Q: The target is an HNH nuclease domain-containing protein from Cyanophyceae.

Target sequence: MIRNGQPYLPIHYMHSPLLTNSRQSAINIIQRNSALINPFKEGDYLTPAGLHVLIEKLCIENPKKAIGYRAAIAIISSELANNPNLIVATLQGAANKQESVHKTMREIQNDAKYCLLSNVEFNKNNPCDIHHIEGQSEAPEFADDPKNLIPLTSTIHRAYHSWVNENELDISRATLKFFAKISGYRTDLI

Starting minibinder: MSRAEEILQRILEAAKELDGEAVEELLEEVKTLDEDDVENIVAIAKSYLAKFGLDDKVDKVFN

This is the structural model for those sequences.
């Protein structure tokens, strides 16, 4: 539904962006968070701002789902800006993309033995993060592409993000390759 | 700090000052770096300079 140029998202389809197996589970999440989201709710509809606020809280509560939540909301925000009349299809597409992202990341993480930059073996002291070469906010279409996902130690992953942030640069293939080279890491598998 | 990193830092600083002439001169210095640094800095600079309306300097120097 469009009102005053703003899309209103039907709560009936919130199971998709909220990563629940059932519509009732999504309704229960909304009800448990009613104090937070009621200002953004109108009848059976929620504004995109309300969904953003709820998603941020869910990311804090469920860190393992945070990447999936952020991928879904990024796709919803982008597609609704371009095609606000396709609200239901956009909600369903975001959930499918999110499931694909989670599946692909788990497969890479389970198979990975070594950091792609340092060759350090992953273990409890050197845990594996899965890094998106093209950032999820900048290029959500690559979020589930295995060629866009690389295993890094958490230490190197954080160092790269810190460097990018300090220099006001973007998460990209070029900034990762440059960071790796100036830091003395390998670059040939990026 | 490597020479490649120093040149990139100078490009970023010149962009913030809207000094298109300095950006152009620094982009010419990029040509003296090895091929991997050139490729990466050109891509980084094009994205960064677009924020300041200076990304045409990348095309001018490299095309």
């Amino acid at each position: 539904m469009i009102r005053n140029g703003q899309p209103y998202l039907p709560i009936h389809y919130m199971h998709s962006p909220l990563l629940t197996n059932s519509r009732q589970s999504a309704i229960n999440i909304i009800q448990r968070n009613s104090a937070l989201i009621n200002p953004f709710k109108e009848g059976d509809y929620l504004t995109p701002a309300g969904l953003h606020v709820l998603i941020e809280k869910l990311c804090i509560e469920n860190p393992k789902k945070a990447i999936g939540y952020r991928a879904a909301i990024a796709i919803i925000s982008s597609e609704l800006a371009n095609n606000p009349n396709l609200i239901v299809a956009t909600l369903q597409g975001a959930a499918n993309k999110q499931e694909s992202v989670h599946k692909t990341m788990r497969e890479i993480q389970n198979d990975a033995k070594y950091c792609l930059l340092s060759n350090v073996e992953f273990n409890k002291n050197n845990p594996c993060d899965i890094h998106h070469i093209e950032g999820q906010s900048e290029a959500p279409e690559f979020a589930d592409d295995p060629k866009n996902l690389i295993p890094l130690t958490s230490t190197i992953h954080r160092a790269y993000h810190s460097w990018v942030n300090e220099n006001e640069l973007d998460i990209s293939r070029a900034t990762l390759k440059f960071f790796a080279k100036i830091s003395g890491y390998r670059t040939d598998l990026i | 700090m490597s020479r490649a990193e120093e040149i990139l830092q100078r490009i970023l600083e010149a962009a913030k000052e809207l000094d298109g002439e300095a950006v152009e001169e620094l982009l010419e210095e990029v040509k003296t770096l090895d091929e991997d640094d050139v490729e990466n800095i050109v891509a980084i600079a094009k994205s960064y300079l677009a924020k300041f309306g200076l990304d045409d300097k990348v095309d001018k120097v490299f095309n």

A: All structures and outcomes here are computed, with each effect judged by how a predicted interface scores and nothing measured in a lab.

Q: What happens when the binder has asparagine in place of Lys16 and glutamine in place of Asp37?

A: Predicted affinity decreases sharply, and no reliable pose emerges. In the parent, Lys16 forms a salt bridge with target Glu168, and Asp37 with target Lys181. Neutral amides cannot keep those charge pairs, though either mutation could be responsible.

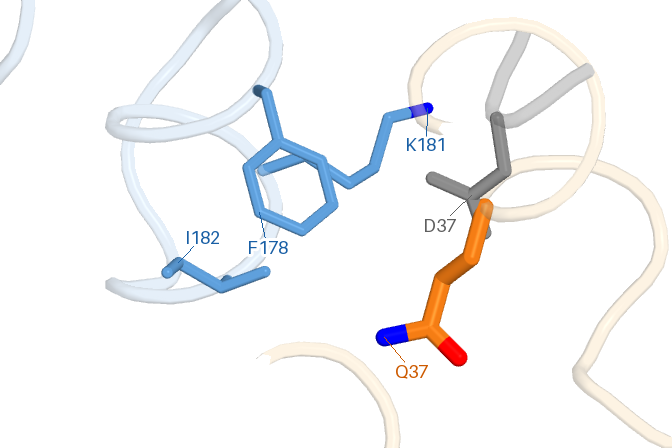
Glutamine in place of Asp37 near target Phe178, Lys181 and Ile182, with the old side chain gray, the new one orange and the target's residues blue. Throughout, dashed lines are the polar contacts of just the one model drawn; a bond that most other predictions lack is treated as absent in the text.

Q: And leucine in place of Gln9, with serine in place of Asp34?

A: This design is predicted to bind far worse, and its placement is uncertain. Leucine cannot make Gln9's hydrogen bond to target Asn167, and serine lacks the charge that pairs the loop residue Asp34 with target Lys181.

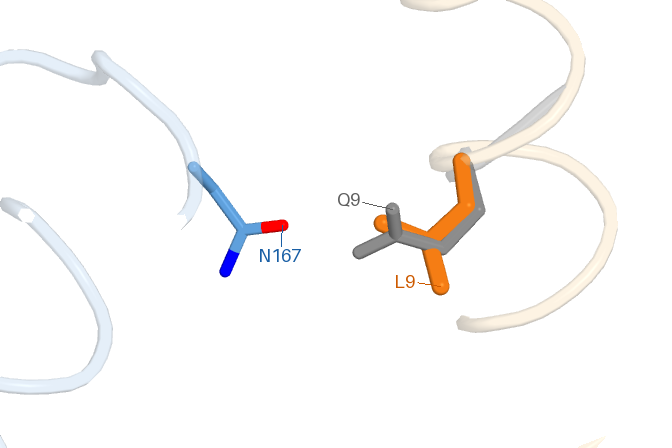
Leucine in place of Gln9, overlaid on the parent's pose beside target Asn167.

Q: What about threonine in place of Ser2 and glutamate in place of Asp37?

A: It is far inferior by the score, with no dependable pose. Ser2 only grazes target Ile182. Glutamate keeps the charge of Asp37 but is longer, so it may fit less well against target Lys181.

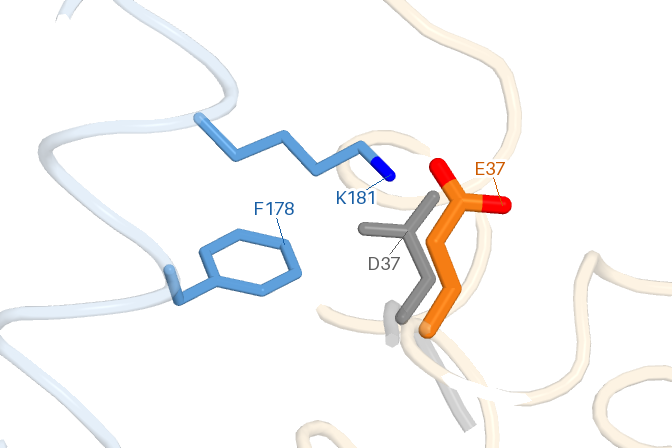
Glutamate in place of Asp37 near target Phe178 and Lys181.

Q: How does leucine in place of Glu5 fare with tyrosine in place of Lys51?

A: The pair is expected to reduce affinity greatly, and the binder finds no convincing position. In the parent, Glu5 rests against target Ile182, while Lys51 hydrogen-bonds to the backbone of target Glu168 and pairs with target Asp170. Tyrosine removes a positive charge from that acidic loop, a possible cause.

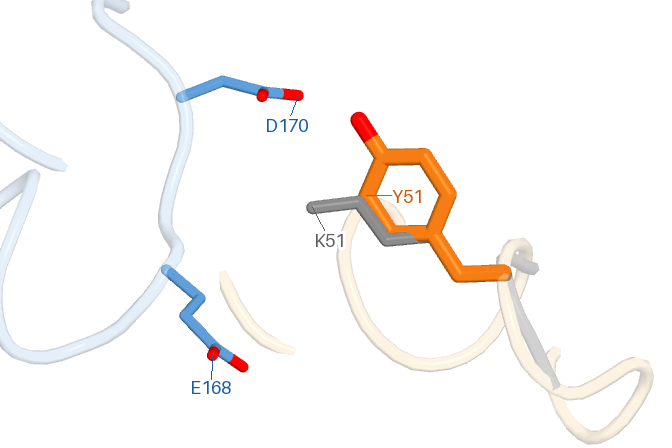
Tyrosine in place of Lys51, overlaid on the parent's pose near target Glu168 and Asp170.

Q: What follows from arginine in place of Glu5 and glutamate in place of Gln9?

A: Predicted affinity decreases steeply. Arg5 still lies against target Ile182, and binder Leu12 gains contact with target Asn167, but Glu9 loses the hydrogen bond to that asparagine. Unlike glutamine, a charged glutamate side chain cannot donate one, which may contribute.

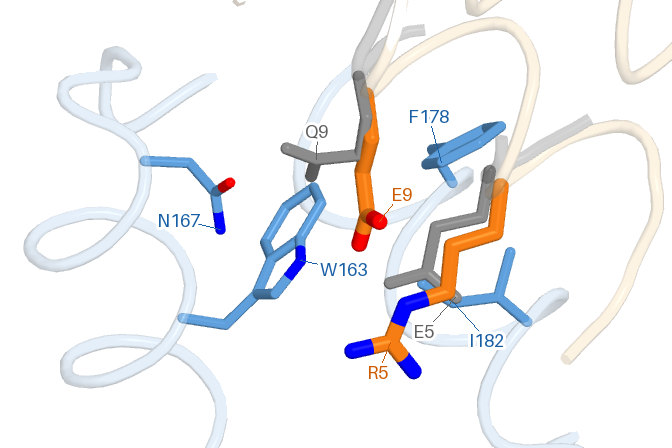
Arginine in place of Glu5 and glutamate in place of Gln9, with target Trp163, Asn167, Phe178 and Ile182.

Q: Suppose there is tryptophan in place of Asp34 and lysine in place of Ala43?

A: The design is predicted to bind much worse, without a trustworthy pose. Tryptophan gives up the salt bridge to target Lys181, and lysine puts a long, charged chain where Ala43 just brushes target Ala174.

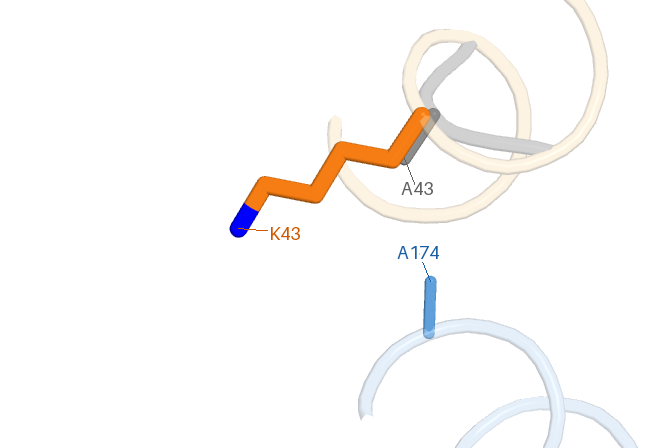
Lysine in place of Ala43 near target Ala174.

Q: And tryptophan in place of Asp34, with isoleucine in place of Leu8?

A: By the score it is far inferior, and the pose is unresolved. Besides removing the same salt bridge, it reshapes a first-helix side chain that sits against target Phe178. Isoleucine branches closer to the backbone and may meet that ring less well.

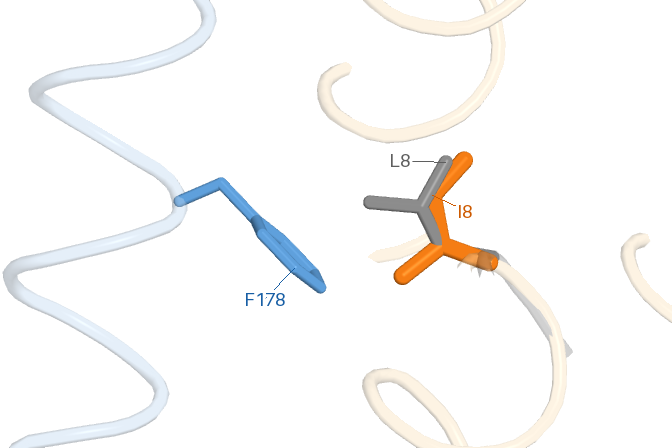
Isoleucine in place of Leu8 beside target Phe178.

Q: What about lysine in place of Leu12 and asparagine in place of Asp34?

A: Predicted affinity decreases. Lys12 trades hydrophobic contact with target Leu169 for hydrogen bonds to the side chain and backbone of target Asn167, while Asn34 hardly reaches target Lys181. Elsewhere, binder Gln9, Asn40 and Tyr48 lose their contacts with target Asn167, Phe178 and Glu168, respectively. The new bonds apparently do not make up for these losses.

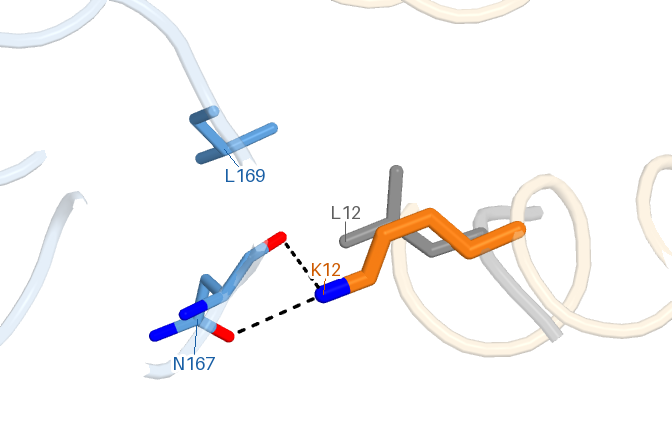
Lysine in place of Leu12 near target Asn167 and Leu169.

Q: How about serine in place of Ile44 and phenylalanine in place of Tyr48?

A: These mutations are expected to reduce affinity severely, leaving no credible pose. From the third helix, Ile44 nestles among target Leu169, Ala174, Thr175 and Phe178, a space that small, polar serine would probably leave unfilled. Tyr48 lies against target Glu168 and Leu169, and the loss of its hydroxyl cannot be judged separately.

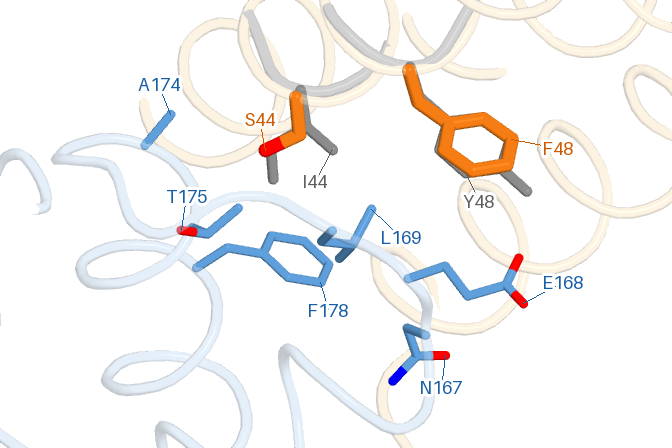
Serine in place of Ile44 and phenylalanine in place of Tyr48, overlaid on the parent's pose with target Asn167, Glu168, Leu169, Ala174, Thr175 and Phe178.

Q: What comes of leucine in place of Glu5 and arginine in place of Ser47?

A: Predicted affinity increases, and this design becomes the parent. Leu5 keeps the contact with target Ile182 and adds target Phe178, both suited to a nonpolar side chain. Where Ser47 hydrogen-bonds to target Asp170, arginine lies against it and forms a salt bridge. Either mutation may help, and Leu5's presence here suggests that Tyr51 is the liability in the earlier pairing.

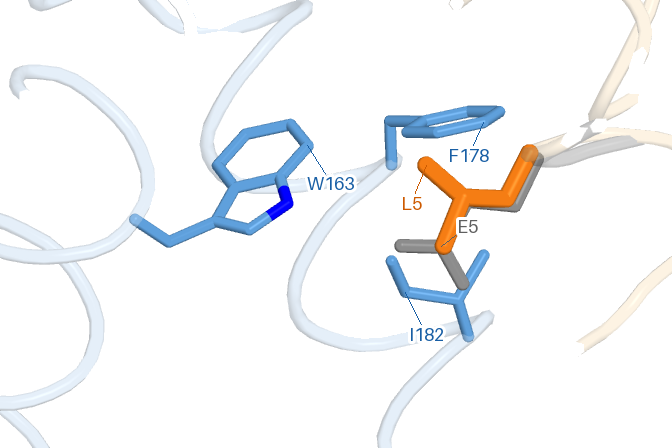
Leucine in place of Glu5 near target Trp163, Phe178 and Ile182.

Q: What about proline in place of Ala4 and methionine in place of Arg47?

A: It is predicted to bind worse than the new parent. Pro4 still touches target Phe178, and Met47 still touches target Asp170, but the salt bridge is gone. That suggests the charge matters, although proline could also disturb the first helix.

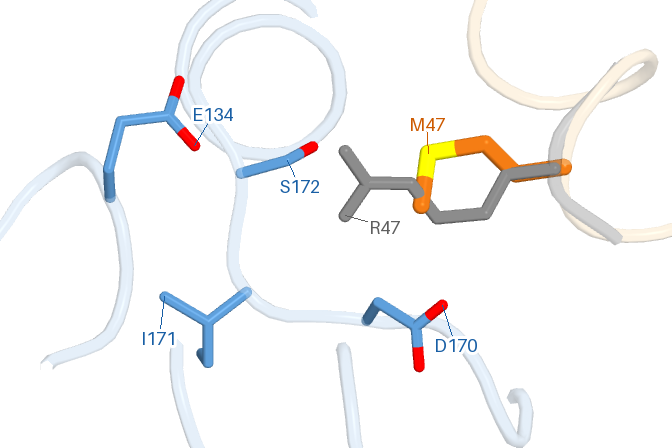
Methionine in place of Arg47 near target Glu134, Asp170, Ile171 and Ser172.

Q: And serine in place of Gln9, with glutamate in place of Asp37?

A: The result is far inferior by the score, with no settled pose. Gln9 only skims target Asn167 in this parent, so suspicion falls more on lengthening Asp37, which both rests against target Lys181 and pairs with its charge.

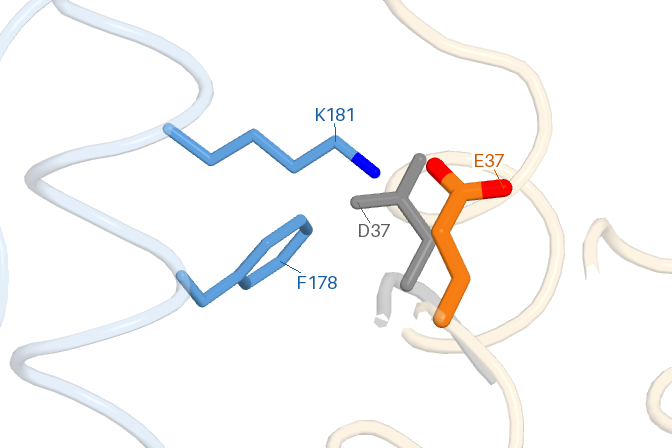
Glutamate in place of Asp37 beside target Phe178 and Lys181.

Q: What happens with valine in place of Leu8 and leucine in place of Ile41?

A: Predicted affinity decreases greatly, and the binder cannot be placed reliably. Both original side chains press against target Phe178. Their replacements are also hydrophobic, so size and branching seem to matter around this ring.

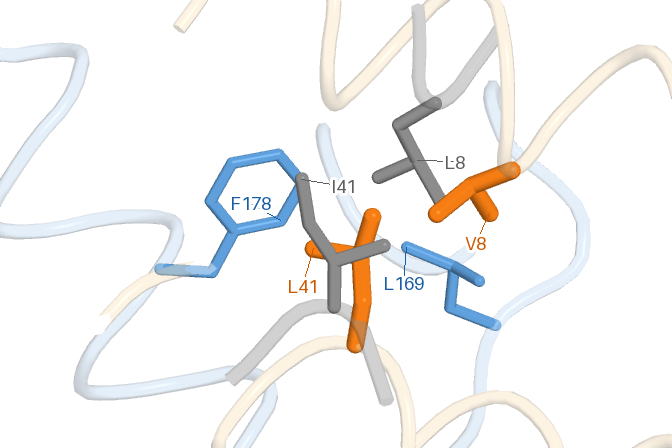
Valine in place of Leu8 and leucine in place of Ile41, with target Leu169 and Phe178.

Q: How does glutamate in place of Asp37 do with valine in place of Asn40?

A: It is predicted to bind far worse, and the pose is doubtful. Asn40 borders target Phe178, and valine, which is less suited to helices, may upset that contact. Glu37 recurs in designs with large drops, hinting that target Lys181 prefers the shorter acid, though this mutation never appears alone.

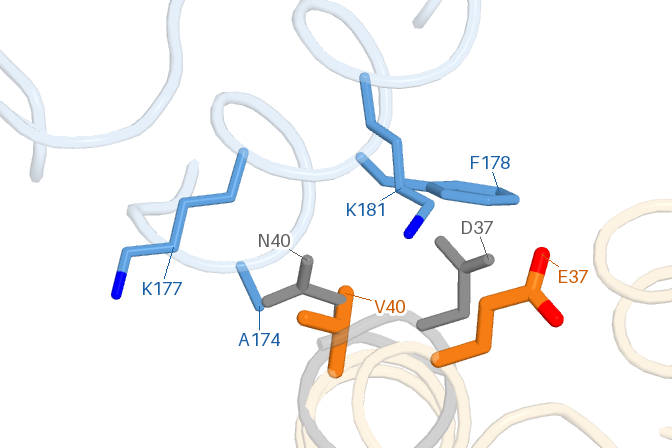
Valine in place of Asn40 and glutamate in place of Asp37, with target Ala174, Lys177, Phe178 and Lys181.

Q: What about glycine in place of Leu18 and alanine in place of Val42?

A: Predicted affinity is essentially unchanged, and the parent stays. Neither position, one in a loop and one in the third helix, holds a lasting contact with the target before or after.

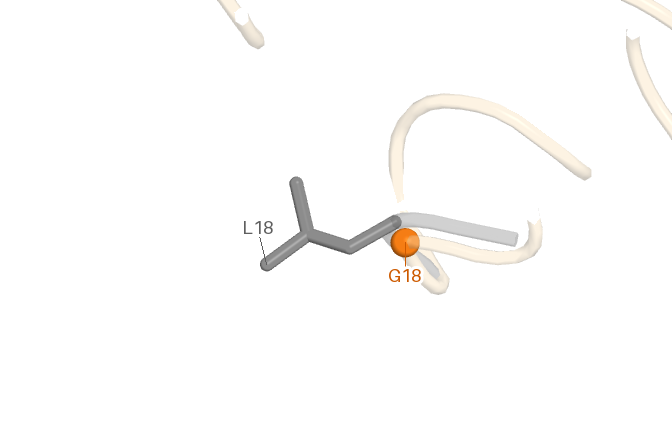
Glycine in place of Leu18, with no target residue close enough to draw.

Q: And alanine in place of Leu26, with arginine in place of Lys51?

A: This pair is expected to enhance affinity, and both mutations are kept. In this parent, Lys51 hydrogen-bonds to the backbone of target Glu168 but lacks its original salt bridge to target Asp170. Arg51 makes both, plausibly because its broad guanidinium group can span them. Position 26, in the second helix, has no stable target contact with either side chain, though an indirect effect remains possible.

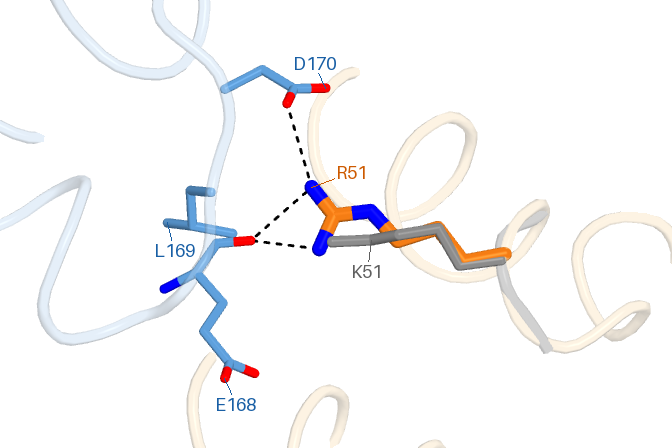
Arginine in place of Lys51 near target Glu168, Leu169 and Asp170.

Q: Which design is best overall?

A: That last one, which carries Leu5, Ala26, Arg47 and Arg51. It is predicted to bind far better than the starting design, with a confidently modelled interface.

Final sequence: MSRALEILQRILEAAKELDGEAVEEALEEVKTLDEDDVENIVAIAKRYLARFGLDDKVDKVFN

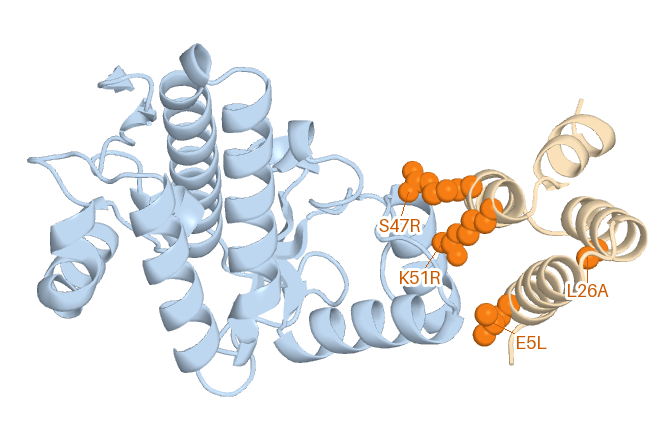
The final complex, with the target pale blue, the binder pale orange and side chains that differ from the start as orange spheres.

Q: What does this target want from a binder?

A: The predictions favor a closely fitted hydrophobic center with complementary charges on either side. Binder Ala4, Leu5, Leu8, Asn40, Ile41 and Ile44 surround target Phe178. Leu5 also covers target Ile182, Leu8 reaches target Trp163, and Ile44 meets target Ala174 and Thr175. Binder Leu12 and Tyr48 cover target Leu169.

On one side, the target's acids call for positive partners: Lys16 for target Glu168, Arg47 for target Glu134 and Asp170, and Arg51 for target Asp170 and the Glu168 backbone. On the other, target Lys181 pairs with binder Asp34 and Asp37, with Asp36 resting alongside.

The predictions disfavor designs that neutralize these salt bridges, lengthen Asp37, put polar residues at binder positions 12 or 44, or reshape Leu8 and Ile41. Because the mutations come in pairs, each preference for a single position remains an inference.